Minibinder variants against the bacterial ATP synthase epsilon chain

The target was the epsilon chain of bacterial ATP synthase, a subunit of the enzyme's central stalk. The site was a largely hydrophobic surface formed by beta strands, with polar side chains and loops around it.

Target sequence: MADTMHLSVISYEGELFSEDVSFVKVFSKEGELGIYPEHTTLVCAIEDTDVVYDFKGDHLHSFYVSSGLISITNNRFVIMTDQMIFYDGLDDKVETKKLKDFKEKYAKEKQYTKKMDYQKLIKQSEAKLRVIKHH

Starting binder, 68 residues: MDDLKAMTEAELKAFARRLFRIIYREFRRLARKGGRDPALISAIADYIVALIDTLAELKRQEKRRAAQ

Here is the predicted structure of the unmutated complex.
Amino acid sequence: MADTMHLSVISYEGELFSEDVSFVKVFSKEGELGIYPEHTTLVCAIEDTDVVYDFKGDHLHSFYVSSGLISITNNRFVIMTDQMIFYDGLDDKVETKKLKDFKEKYAKEKQYTKKMDYQKLIKQSEAKLRVIKHH
Amino acid sequence: MDDLKAMTEAELKAFARRLFRIIYREFRRLARKGGRDPALISAIADYIVALIDTLAELKRQEKRRAAQ
């Protein structure tokens, strides 16, 4: 019975992150998804999300990833994404301003496709702010 | 999977890019099926493992070259 699983983040540029972890939480299009070791096989899409993890209950760690997919199999949690950002690469004031601006634009926008573009930007800034808050 | 150590860095890069494209293509196929095809899920997971192994070998070869 395993008490850890392996978390990997990969992009076209290579493997961005590789650690043994005890728990991972992300936001998918269907909601919040929390994964413990020895989870059954799963492949699904994720939104722009904070990725929250710990190692044997030490403390919660997090980073931001852009939308992509996850794969869980054979006790490996793999995130395929174009972008990964740690706390040190995030600015609370910048993201708070972006979130406010995008929410205002979202509320005013009538075209469905443009409205969905703003929704993605809102989710992106919300995910980055959650990483900042977890730190 | 294939013997990754016999591949050049250029071949490893090309293989990684091909695997990335295959994974997204197969994931789109899975989405069209409502996400409930166990054989396809397993195949996608296998391709992702191959991609991770390919990227790890590429990094190892780059380190070896830089040390020369």

The binder faced the site with its second and third helices. Helix 2 lay against target Ser11, Tyr12, Val43 to Ala45, Leu69 and Met80, while helix 3 met target Ile10, Gly14, Val43, Ser71, Thr73, Val78 and Met80. All structures and binding changes described here were computed, and none was observed experimentally. In each round, mutations were made in the best binder so far, the incumbent, and the variant was compared with it.

Round 1. Phe27Leu replaced a ring on binder helix 2 that rested against target Val43, Cys44, Ala45 and Leu69. Predicted binding was weaker, and the starting design remained the incumbent. The variant could not be placed reliably on the target. Leucine is also hydrophobic, but it probably covered this patch less fully than the broad aromatic ring.

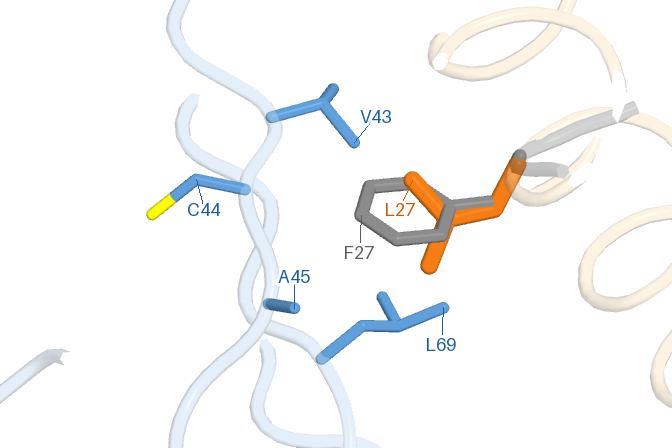
Phe27Leu beside target Val43, Cys44, Ala45 and Leu69, with the old side chain in gray, the new one in orange and target residues in blue. Throughout, dashed lines are the polar contacts of just the one model drawn; the description keeps to bonds found in a majority of the models.

Round 2. Ile41Met, Ile48Trp and Val49Gln were made together on helix 3. Binder Ile48 sat against target Ser71, Val78 and Met80, Ile41 grazed target Thr41 and Val43, and Val49 had no lasting contact. The result was a large predicted loss, and the mutations were dropped. No dependable bound structure emerged. Tryptophan may have been too bulky for the middle of the interface, though its effect was not isolated.

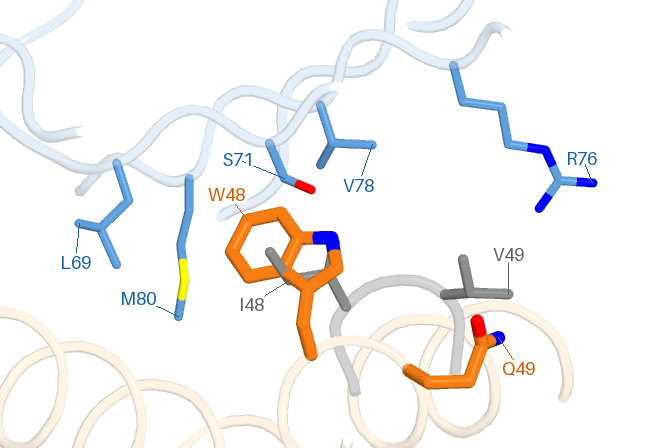
Ile48Trp and Val49Gln with target Leu69, Ser71, Arg76, Val78 and Met80.

Round 3. Leu30Phe, Ile44Arg and Leu55Met spanned both helices. Binder Leu30 had brushed target Val43, Ile44 had pressed against that same valine, and Leu55 had covered target Ile10 and Gly14. Computed binding went down, so the incumbent stayed. The variant's position was uncertain, leaving no contacts to assign blame. A charge beside a hydrophobic valine was one possible cost.

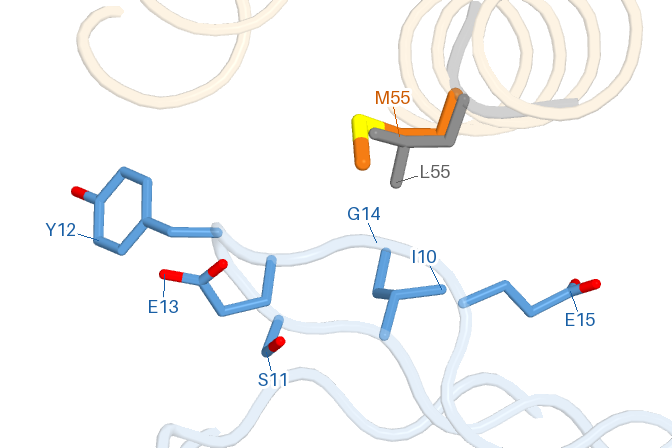
Leu55Met, overlaid on the incumbent's bound position, near target Ile10 through Glu15.

Round 4. Ile44His changed only the helix 3 isoleucine that leaned on target Val43. It was predicted to be tolerated, with binding about level, and was not kept. The histidine still touched Val43 and also contacted and hydrogen-bonded to target Ser71. Elsewhere, binder Arg17 formed a salt bridge with target Glu13, and binder Phe20 reached target Ile10. These additions may have merely offset the cost of shielding a polar ring from water.

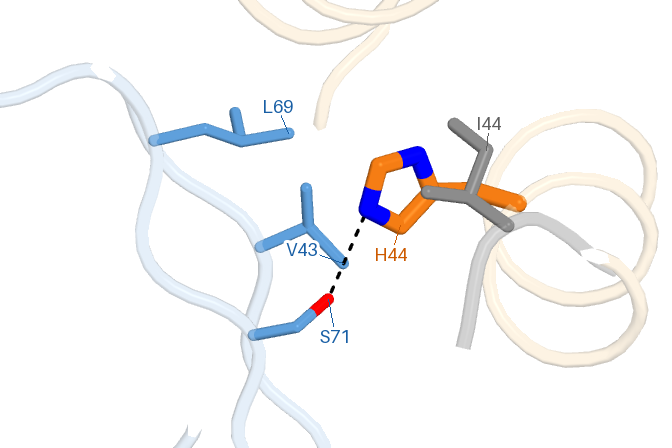
Ile44His with target Val43, Leu69 and Ser71.

Round 5. Ile23Trp, Phe27Trp and Leu55Gln altered three hydrophobic binder residues. The first had touched target Met80, the second target Val43 to Ala45 and Leu69, and the third target Ile10 and Gly14. The set was predicted to destabilize the complex severely and was discarded. No trustworthy arrangement was found. Two tryptophans a helical turn apart may have crowded the interface, while glutamine offered less nonpolar surface than leucine.

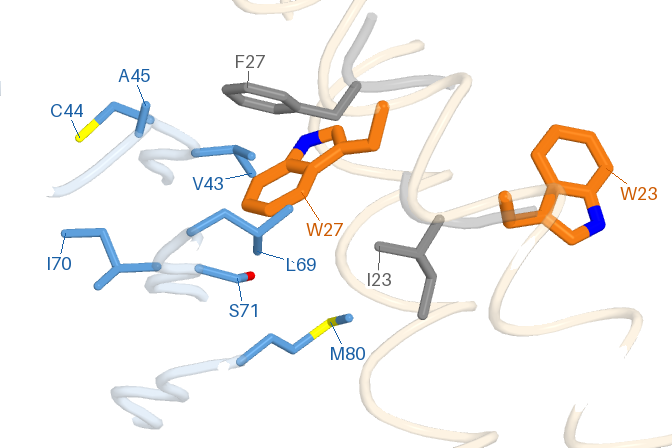
Phe27Trp and Ile23Trp, overlaid on the incumbent's bound position, with target Val43, Cys44, Ala45, Leu69 and Met80.

Round 6. Tyr24Lys put a flexible, charged side chain on helix 2 where a ring had lain against target Leu69 and Met80. Predicted binding was essentially unchanged, and the tyrosine was retained. The lysine gave up that packing and formed a salt bridge with target Asp82, apparently a roughly even exchange.

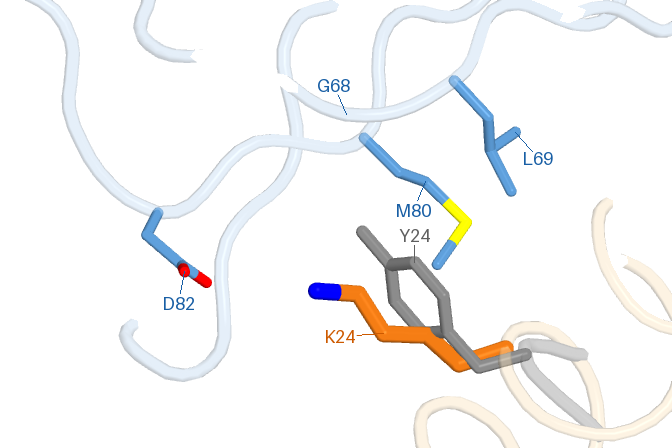
Tyr24Lys with target Gly68, Leu69, Met80 and Asp82.

Round 7. Phe20Met, Phe27Val and Ile48Tyr removed two rings from helix 2 and added one to helix 3. Binder Phe20 had contacted target Ser11, Tyr12 and Met80; Phe27, the target patch around Cys44; and Ile48, target Ser71, Val78 and Met80. Predicted binding was far weaker, and none was carried forward. The binding geometry was unresolved. Lost aromatic packing and excess bulk at position 48 could both have contributed.

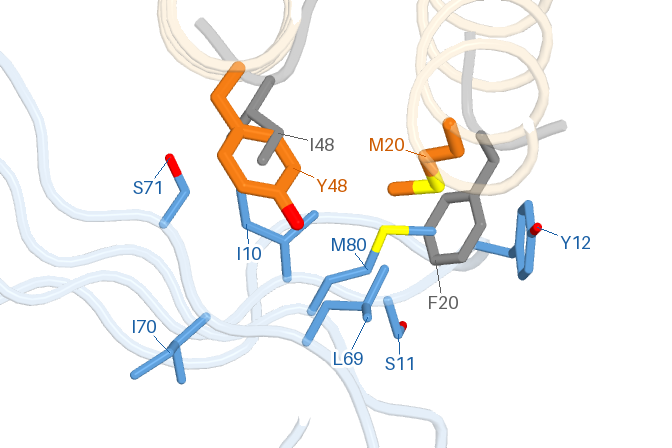
Phe20Met and Ile48Tyr with target Ile10, Ser11, Tyr12, Leu69, Ser71 and Met80.

Round 8. Ile48Val trimmed one carbon from the binder side chain facing target Ser71, Val78 and Met80. This brought a large predicted gain, and the variant became the incumbent. The valine kept Ser71 and Val78 as neighbors but no longer reached Met80. Binder Tyr24 gained a hydrogen bond to the backbone of target Met80, and binder Asp53 a salt bridge with target Arg76. The smaller residue probably let both helices settle into a better fit.

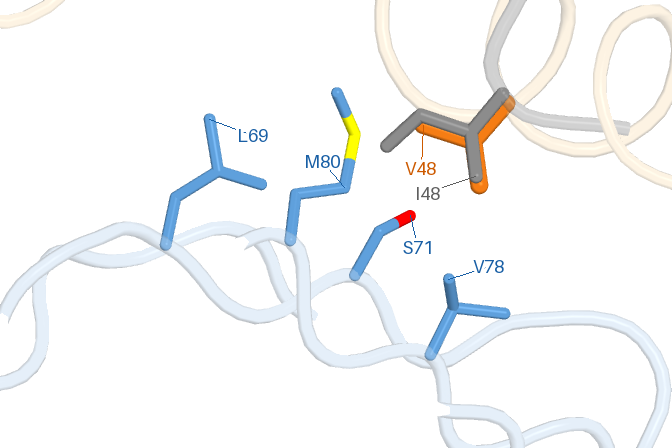
Ile48Val with target Leu69, Ser71, Val78 and Met80.

Round 9. Ile23Val shortened a helix 2 residue that touched target Met80. Computed binding went up, and the mutation joined Ile48Val in the new incumbent. The valine kept the methionine contact and added one with target Leu69. That a shorter side chain reached more of the target suggested a closer seating of the helix.

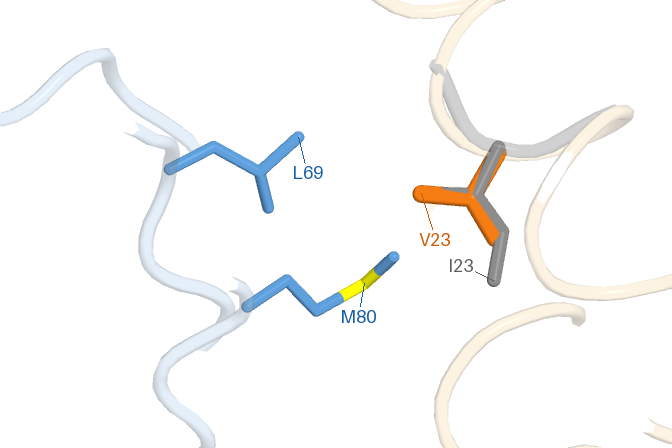
Ile23Val with target Leu69 and Met80.

Round 10. Phe20Val, Tyr24Lys and Val49Leu came together. Binder Phe20 had covered target Ser11, Tyr12 and Met80, Tyr24 had engaged target Leu69 and Met80, and Val49 had skimmed target Thr73, Asn74 and Arg76. The combination was predicted to be very damaging and was dropped. The new leucine packed against the residues valine had skimmed, but binder Val20 kept only target Tyr12, which Lys24 also touched and hydrogen-bonded. Binder Arg21 lost its hydrogen bond to that tyrosine, and Val23 lost target Leu69. Weakened helix 2 packing likely outweighed any benefit from the leucine.

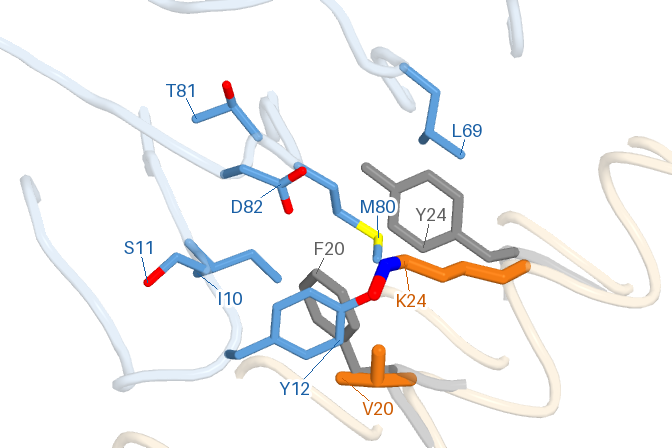
Phe20Val and Tyr24Lys with target Ser11, Tyr12, Leu69, Met80 and Asp82.

Round 11. Ile41Thr introduced a smaller, more polar residue where the incumbent's isoleucine rested on target Val43. Computed binding held about steady, and the incumbent was unchanged. Threonine made the same contact, suggesting that its branched shape and methyl group were enough here.

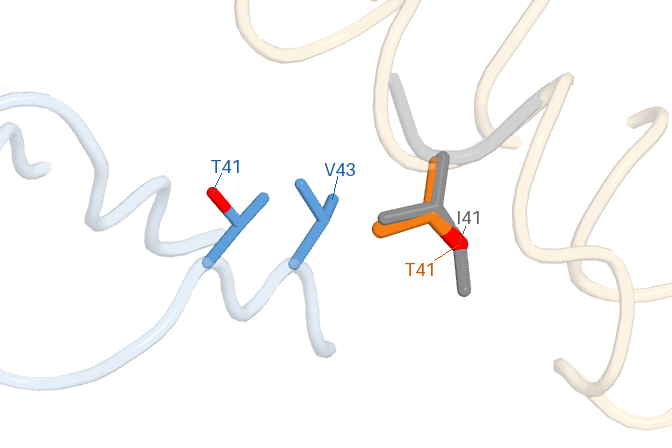
Binder mutation Ile41Thr with target Thr41 and Val43.

Round 12. Ser42Gln lengthened a helix 3 residue that had no persistent contact with the target. Predicted binding became much weaker, so the serine stayed. The variant had no well-defined placement, and the contacts did not explain the loss.

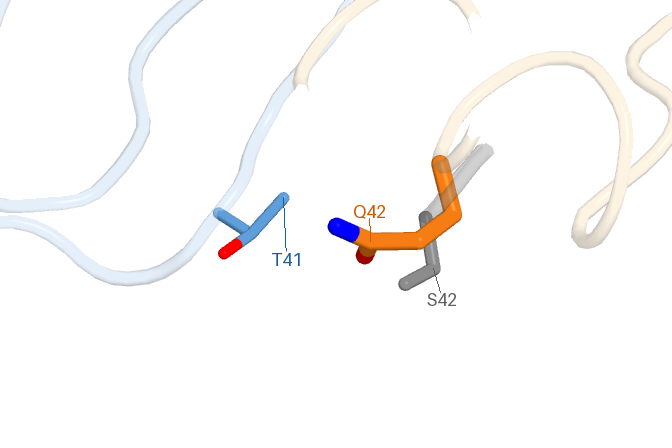
Ser42Gln near target Thr41.

Round 13. Phe27Lys exchanged the binder ring over target Val43, Cys44, Ala45 and Leu69 for a positively charged chain. Computed binding went down sharply, and the mutation was rejected. No reliable complex was obtained. As with leucine, losing the ring probably mattered, and this nonpolar patch offered no acidic partner for the charge.

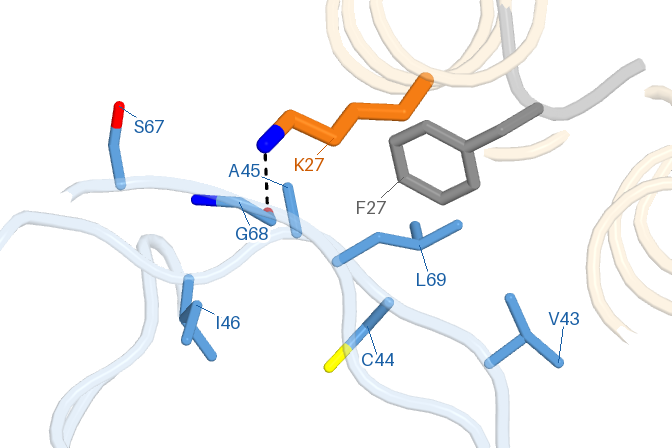
Phe27Lys with target Val43, Cys44, Ala45 and Leu69.

Round 14. Tyr24Gln, Phe27Ile and Lys59Ala were combined. Binder Tyr24 had touched target Leu69 and Met80 and bonded to the latter's backbone, Phe27 had covered target Val43 to Ala45 and Leu69, and Lys59 had just reached target Glu15. A large predicted loss left the incumbent in place. Neither the glutamine nor the alanine held a contact, the isoleucine kept only target Cys44 and Leu69, and binder Arg21 lost its bond to target Tyr12. Reduced aromatic coverage was a plausible cause, although the three effects could not be separated.

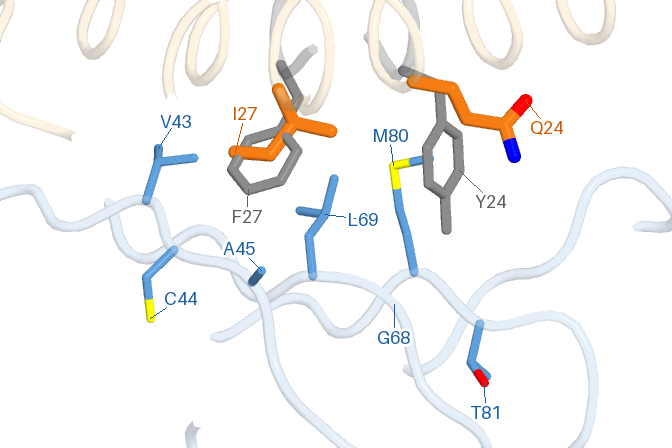
Phe27Ile and Tyr24Gln with target Val43, Cys44, Ala45, Leu69 and Met80.

Round 15. Phe20Met, Arg21Ala and Leu30Met all fell on helix 2. Binder Phe20 had lain against target Ser11, Tyr12 and Met80, Arg21 had hydrogen-bonded to that tyrosine, and Leu30 had lightly touched target Val43. Together they were predicted to destabilize the complex greatly, and none was kept. The new contacts could not be read with confidence. Removing both a ring and a hydrogen bond around target Tyr12 may have loosened that end of the interface.

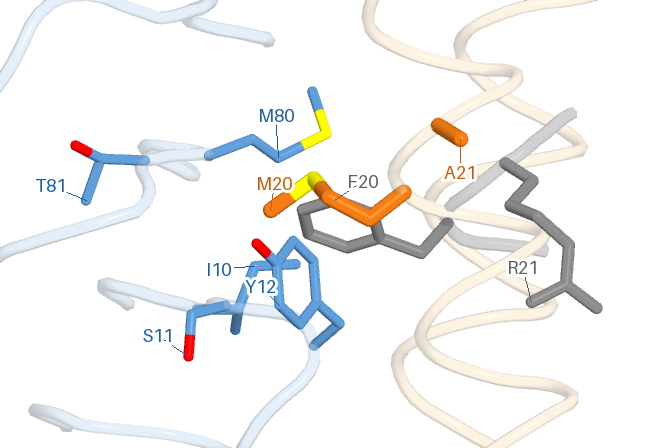
Phe20Met and Arg21Ala with target Ile10, Ser11, Tyr12 and Met80.

Round 16. Ile41Thr, Ser42Gln and Ile52Ala all fell on helix 3. Binder Ile41 had touched target Val43, Ser42 had lacked a regular partner, and Ile52 had rested on target Ile10 and Val78. Predicted binding was stronger, and all three were kept. Binder Thr41 held target Val43, Ala52 kept only target Val78, and Gln42 lay against target Thr41, hydrogen-bonding to it and to target Thr73. Binder Val48 reached target Met80, and Lys59 packed and formed a salt bridge with target Glu15. In exchange, binder Arg21 lost its bond to target Tyr12, and Val23 and Tyr24 lost target Leu69. Since Ile41Thr alone had been neutral and Ser42Gln alone very damaging, the gain depended on context. The smaller residues at 41 and 52 may have let the helix shift to suit the glutamine, but Ile52Ala was never tested alone.

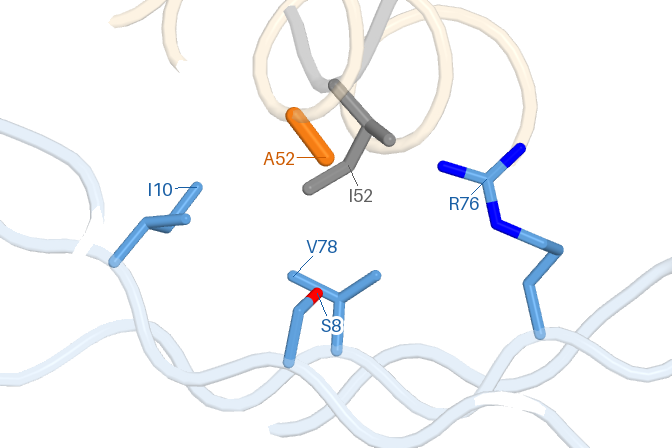
Ile52Ala with target Ser8, Ile10, Arg76 and Val78.

The round 16 variant was the best overall. It carried Ile23Val, Ile41Thr, Ser42Gln, Ile48Val and Ile52Ala, its interface was modelled with confidence, and its predicted binding was far stronger than that of the starting design.

Final binder: MDDLKAMTEAELKAFARRLFRIVYREFRRLARKGGRDPALTQAIADYVVALADTLAELKRQEKRRAAQ

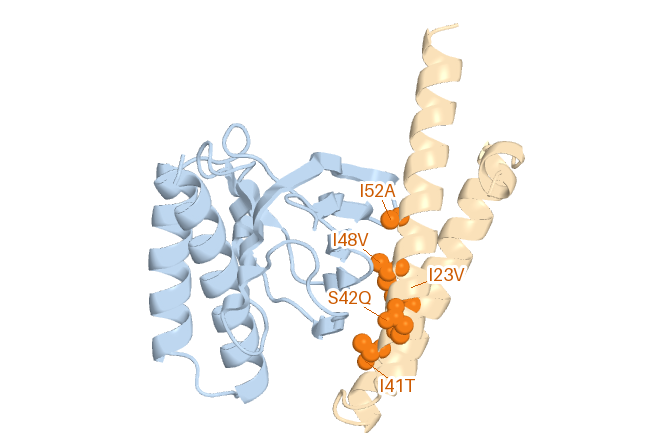
The whole final complex, with the target in pale blue, the binder in pale orange and side chains that differ from the start as orange spheres.

On binder helix 2, the predictions favored phenylalanine at 27, over target Val43 to Ala45 and Leu69, and at 20, against target Ser11, Tyr12 and Met80. Every variant that replaced either fared worse, although position 20 was only changed alongside others. Valine was preferred to isoleucine at 23. Position 24 kept its tyrosine against target Met80, but tolerated lysine in the starting design, where it paired with target Asp82.

On helix 3, the predictions favored compact hydrophobic residues facing target Val78: valine at 48, the largest gain from a lone mutation, and alanine at 52 as part of a combination. Binder Ile44, Ala45, Val49, Leu51 and Leu55 completed the packing, and positions 41 and 44 tolerated threonine and histidine, respectively. Around this core, the best design paired binder Asp53 with target Arg76, Lys59 with target Glu15, and Gln42 with target Thr41 and Thr73. The predictions argued against a smaller or charged residue at 27, combinations placing large rings at 23 or 48, and glutamine at 42 without its accompanying mutations.